The target is enterobactin synthase component D from Rhodobacterales.

Target sequence: MALDGDPLAELATALERVLPPGVAMAAEDPAAPEGGLFAVEAEAMARAVPARRAEFAAGRRAAHRAMARLGLAPAPVAMGPDRVPVWPRGLIGSISHCEGACVALVARMADMQAVAVDLEPDADLPDDLLPVVCSPAERAWLRDLAPARTGRMARLIFSVKECVYKLQYPLTGKIMEFSDVEVEIDLSHQRFSARLAAHDTKHAPPWTLAGRFGQAGGVMFCLSFAR

Starting minibinder: MEIKFTFDHTDDFSAMRFAYYVAEVLEQPTGPDTPATISGFRFNPDDSATVTLRIKSPKDTRIDPDELRDLAKKLAKLMNIKITAVPVD

Modelled complex:
């Protein structure tokens, strides 16, 4: 039985409950000692400051463990010219971290076209960022909520936009702004949908993406995938 | 007017995406006649990135440069990006 005060284990358990079939996950402490990098991974961080190297190493360790949980030998996750992960052939994945937690998802390309996770502190969005992050329609929805919930739900909208950005970027290569994404939240079922601006993309997958969200271990999370 | 940011880069985010977000903030306060654009971008060898934003019409800019720096720092913190922001001009 998991005991109180292990936030990383609580987060991992919560994420495992909502993972789609075929997706493996592992969680790592970004404060754990460095190590476990393949040579090509370590070379990518050769000039990076120590805090960046530790964070990078935690993400790659989580990815390697997720591969093992999928029944695969760990393999390098290189850094591409745009600084995003390059997954081994036949695999896709997503890495996210915040203070105290790092999570990696891995799936076979035969089972999923894309998967993404976003981790955020379970905390309010700063008020003056509300117009930056949230559309007029999203702000109208937030105004219909109890005032105590507005900042937290605005943070959730931010996390959804981060998550769907990470989901689409490996497919399209498109950099997207907050205003390119319109989010709808279903609080009753802990689900979201996001509509992406199709006119900005020449390699368009379906432009309505969906996912799940939750909170555990002091962390807010979003998960999205495309089959 | 130009504003230059240097960032640590992470696996979950790109400095170019941050630059578009900051430019979007600039467009909203300055209106359609004072666009903000990305005028420079590079990845640095230490896995950081440098972005330069150009604000075309400084006389009608409604954004205080200190206010912009504060918003950029808040946005960077939200996005888990460490930032050194230096206004230029």

All structures and binding outcomes here are computed, not measured.

With D8M/P45E/L71F, predicted affinity stays about where it starts. The binder's Met8 reaches target Val49, and Glu45 forms a salt bridge with target Arg47, which the proline only rests against. On binder helix 2, Phe71 settles against target Leu129 and Val132, where leucine makes little contact. These additions bring no net benefit, so the starting design remains the incumbent.

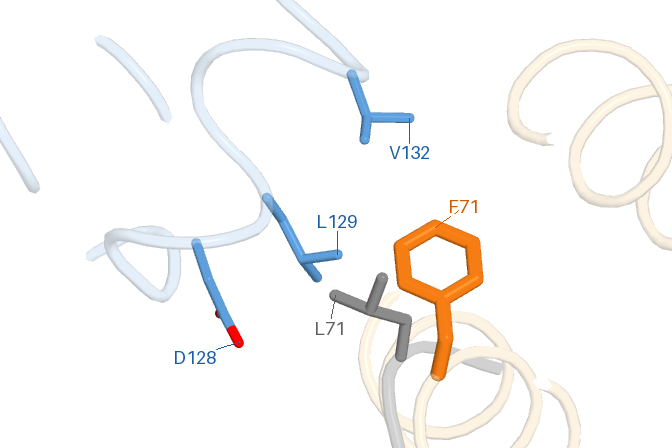
L71F beside target Asp128, Leu129 and Val132, with the old side chain in gray, the new one in orange and target residues in blue. In every panel, a dashed line is a polar contact in that particular model; some don't hold up in repeat predictions, and the text doesn't count them.

The mutant M16L/D46E/L78M makes predicted affinity fall. In the incumbent, binder Met16 lies against target Ile175, Asp46 grazes target Arg47 and Ala48, and Leu78 nestles among target Leu125, Leu129, Arg155 and Phe158. The mutant cannot be placed reliably on the target. Disturbed hydrophobic packing is a plausible cause, though no single replacement can be blamed.

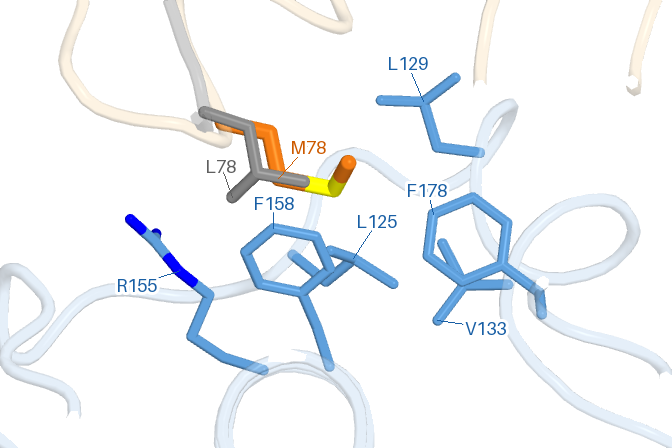
L78M among target Leu125, Leu129, Val133, Arg155, Phe158 and Phe178.

N80R leaves predicted affinity essentially unchanged. The binder's loop asparagine only brushes target Glu55 and His97, whereas arginine hydrogen-bonds to the target backbone at His97 and Leu119, pairs with Glu120 and touches Pro121. It also approaches the positively charged target Arg155, and binder Met79 loses contact with target Phe158, so gains and costs may cancel. The replacement is not kept.

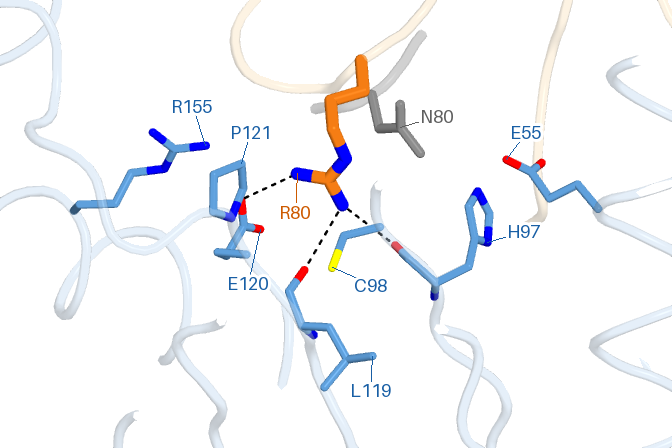
N80R with target Glu55, His97, Leu119, Glu120, Pro121 and Arg155.

For K82R, the modelled interface is about as good as before, and the incumbent stays. Lys82, on binder strand 4, has no lasting contact with the target, and arginine just skims target Ala51. A swap that preserves charge at the edge of the site probably has little to act on.

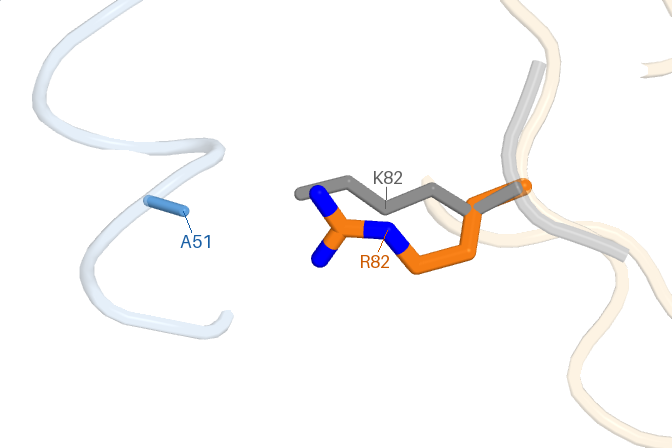
K82R near target Ala51.

Predicted affinity also holds level with T10S/Q28M/L71V. Binder Met28, on helix 1, rests on target Pro131 and Val132, giving more nonpolar contact than glutamine does. Ser10 hardly reaches target Arg52 and Val71 hardly reaches target Leu129, much like the residues they replace. None of the three is carried forward.

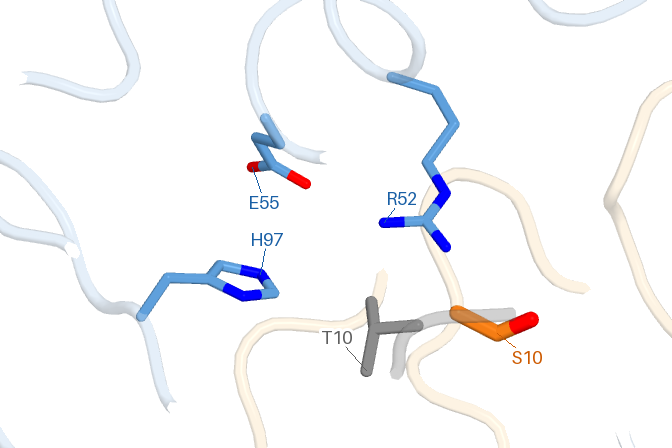
T10S beside target Arg52, Glu55 and His97.

D11N makes no appreciable difference to predicted affinity. In the incumbent, the binder's loop residue Asp11 forms salt bridges with target Arg52 and Arg60 and leans on Pro85, while the neutral asparagine holds no stable contact. The contacts do not explain why that loss is tolerated, a reminder that a modelled salt bridge need not be essential. Asp11 stays.

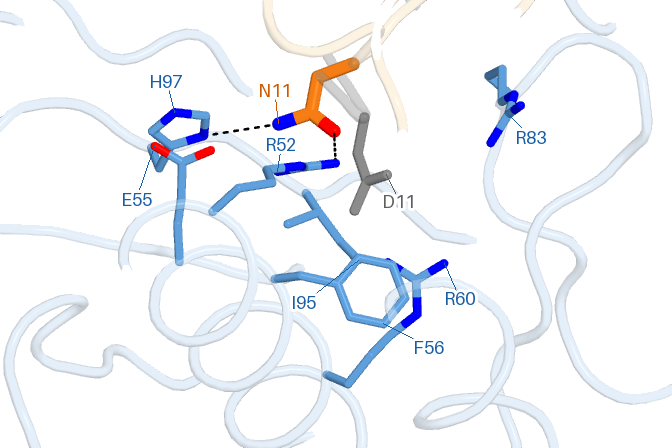
D11N with target Arg52, Arg60 and their neighbors, including Glu55 and Arg83.

With D12E, the modelled interface improves, and this mutant becomes the incumbent. Binder Asp12 only grazes target Ile95 and Lys166, whereas Glu12 lies against target Asp82 and shares a backbone-to-backbone hydrogen bond with it. Nearby, binder Thr10 gains a backbone hydrogen bond to target Arg83, and Asp11 now rests on target Arg83 and Val84. Binder Pro45 and Lys74 give up their packing against target Arg47 and Leu129, respectively. Since the charge is unchanged, the benefit probably comes from the longer side chain letting the loop sit differently.

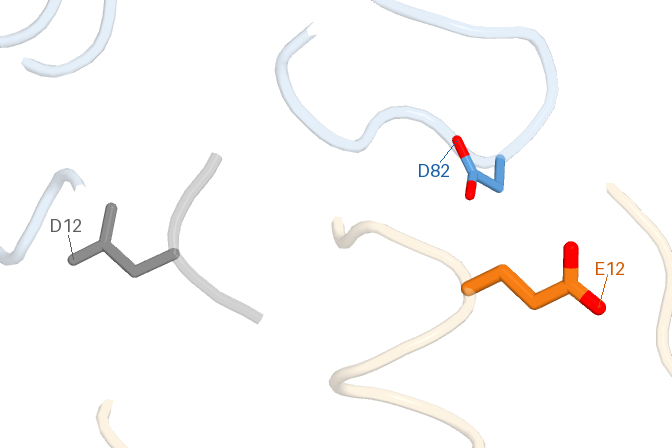
D12E beside target Asp82, with the old binder superimposed on the new pose.

R17Q raises predicted affinity and is carried forward. Arg17, on binder helix 1, forms a salt bridge with target Glu162 and lies against Tyr165. Glutamine gives up the bridge, keeps target Tyr165 and adds Ile175. A shorter, neutral side chain may suit this partly hydrophobic surface because an ion pair does not always repay the cost of stripping water from its charges.

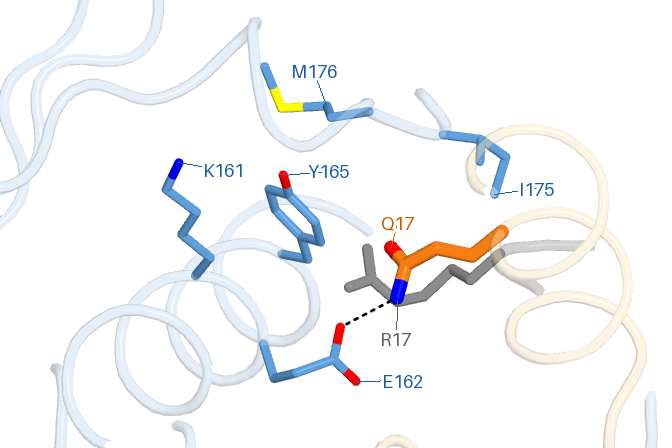
R17Q among target Lys161, Glu162, Tyr165, Ile175 and Met176.

Predicted affinity falls sharply with F13D. The binder's Phe13 ring sits among target Tyr165, Lys166, Tyr169 and Ile175, and aspartate keeps only the tyrosines. Binder Gln17 also loses target Ile175, and binder Tyr21 loses target Tyr165. The likely problem is a small, charged group in a place that suits a broad nonpolar ring, so Phe13 is retained.

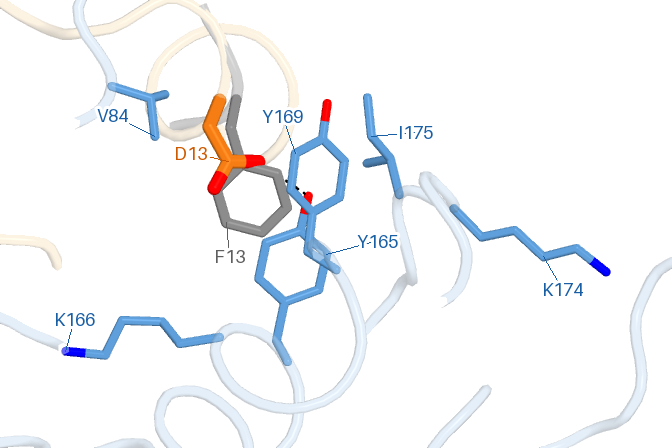
F13D with target Val84, Tyr165, Lys166, Tyr169, Lys174 and Ile175.

In the mutant T10F/D11E/N80R, the modelled interface deteriorates greatly. Binder Phe10 gains packing against target Arg83, and Arg80 again reaches target Glu120 and the backbone of His97 and Leu119, close to Arg155. Glu11, however, loses the aspartate's hold on target Arg83 and Val84. The binder shifts, separating its Glu12 from target Asp82 and its Phe13 from target Ile175. The loop arrangement gained with D12E appears disrupted, but this mutant alone cannot show which replacement is responsible.

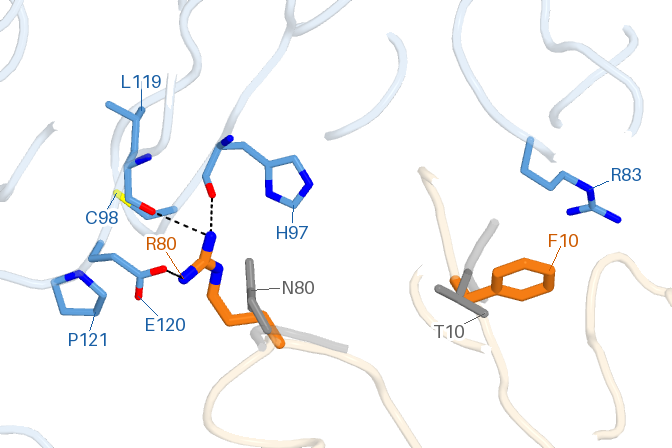
N80R and T10F with target Arg83, His97, Cys98, Leu119, Glu120 and Pro121.

D11E on its own sends predicted affinity steeply down. The incumbent's Asp11 fits against target Arg83 and Val84, while the glutamate version has no dependable docked position. This replacement could therefore account for the triple mutant's decline. Given that the similarly sized asparagine is tolerated, length may matter more than charge here, although that comparison comes from the starting design, where the loop sits differently.

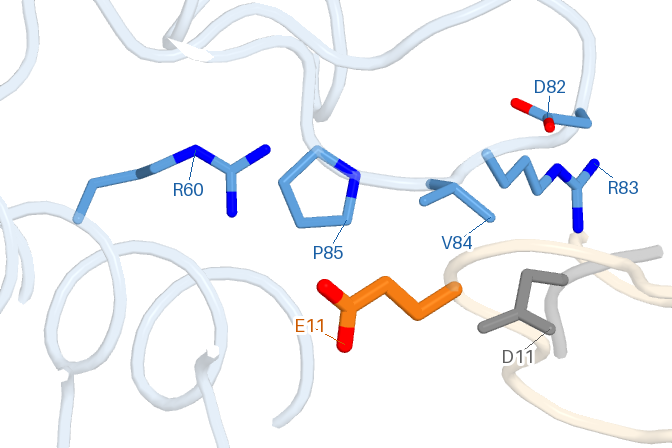
D11E overlaid on the incumbent's pose, near target Arg60, Asp82, Arg83, Val84 and Pro85.

H9A/D47L/S48Y brings a large fall in predicted affinity. In the incumbent, binder His9 rests on target Arg52, and Asp47 on strand 3 holds target Arg83 through a salt bridge and a backbone hydrogen bond. Binder Ser48 scarcely reaches that arginine. No trustworthy complex emerges for the mutant. Removing an acid from this arginine-rich patch is a reasonable suspect, but the smaller alanine or the bulky tyrosine could also contribute.

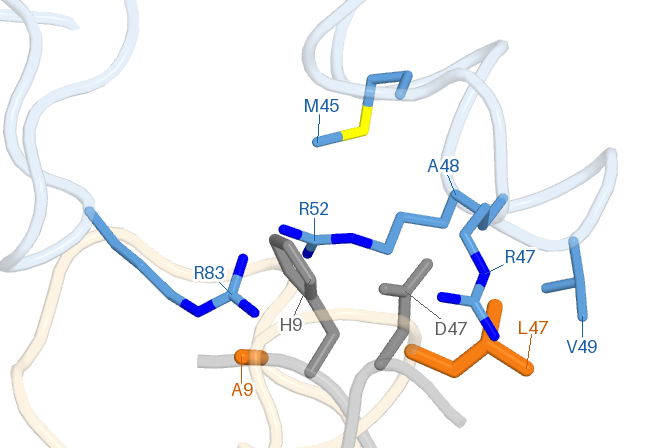
H9A and D47L with target Met45, Arg47, Ala48, Val49, Arg52 and Arg83.

The modelled interface deteriorates severely with D11M/E24V/L78W, leaving the binder's placement uncertain. Besides lengthening the sensitive residue 11, this mutant removes binder Glu24, which hydrogen-bonds to target Ser179 and to the backbone of Phe178 and Ser179. A valine side chain cannot make those bonds. Tryptophan may also be too large for the space that binder Leu78 fills beside target Leu125 and Phe158. These possible costs cannot be separated, and the incumbent stands.

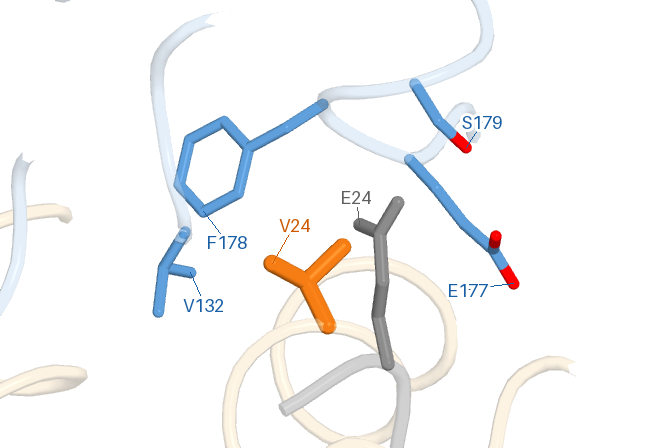
E24V overlaid on the incumbent's pose, beside target Val132, Glu177, Phe178 and Ser179.

With H9S/Y21L/N80G, predicted affinity rises, and all three replacements enter the incumbent. Binder Ser9 exchanges histidine's packing against target Arg52 for a backbone hydrogen bond to it, and also touches target Arg83. Leu21 keeps tyrosine's contacts with target Tyr165, Glu177 and Phe178 but drops its hydrogen bond to Glu162. Gly80 gives up a hydrogen bond to the backbone of target His97.

The binder shifts as well. Its Asp11 leaves target Arg83 and Val84 to regain salt bridges with Arg52 and Arg60, and its Glu12 trades the backbone bond with target Asp82 for a hydrogen bond to Ser96. Three smaller residues may allow a better overall fit, though none can be credited individually.

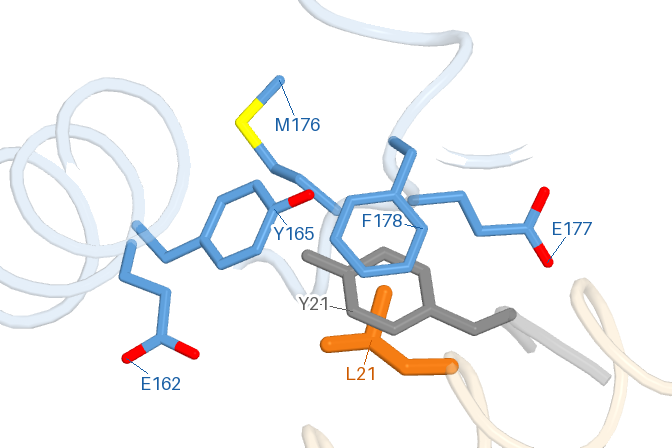
Y21L among target Glu162, Tyr165, Met176, Glu177 and Phe178.

M16L leaves predicted affinity about the same and is not adopted. Both methionine and leucine on binder helix 1 rest against target Ile175, so either nonpolar chain seems adequate. This hints that the trouble with M16L/D46E/L78M lies in the other replacements, although the surrounding design differs.

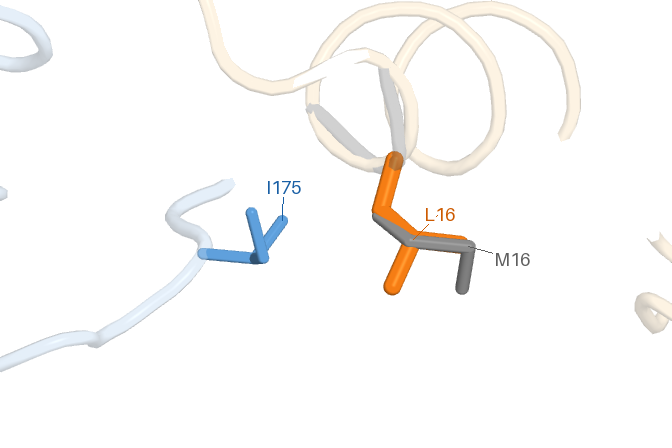
M16L against target Ile175.

The best design overall carries H9S/D12E/R17Q/Y21L/N80G. Its predicted affinity is far above that of the start, and its interface is modelled with confidence.

Final sequence: MEIKFTFDSTDEFSAMQFAYLVAEVLEQPTGPDTPATISGFRFNPDDSATVTLRIKSPKDTRIDPDELRDLAKKLAKLMGIKITAVPVD

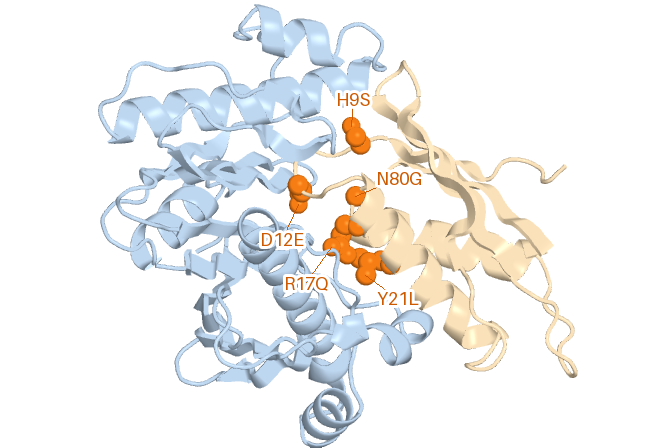
The whole final complex, with the target in pale blue, the binder in pale orange and side chains that differ from the start as orange spheres.

For this target, the predictions favor a nonpolar or neutral binder face over target Tyr165, Ile175 and Phe178. That means a ring at binder position 13, methionine or leucine at 16, glutamine over arginine at 17, and leucine at 21, which is supported only together with the small Ser9 and Gly80. Binder Leu75, Leu78 and Met79 extend the hydrophobic contact across target Phe178, Leu125 and Phe158, though none is tested alone.

Around that face, the favored models place acidic binder residues of suitable reach: Asp11 and Asp47 toward the target's arginine patch around Arg52, Glu12 toward target Ser96 and Lys166, and Glu24 toward target Ser179. The predictions argue most directly against aspartate at binder position 13 and glutamate at 11. Less directly, since the evidence comes from combined replacements, they discourage making 24 or 47 hydrophobic or exchanging Leu78 for methionine or tryptophan. Extra contacts from binder positions 8, 28, 45, 71 or 80 bring no predicted gain in the mutants tried.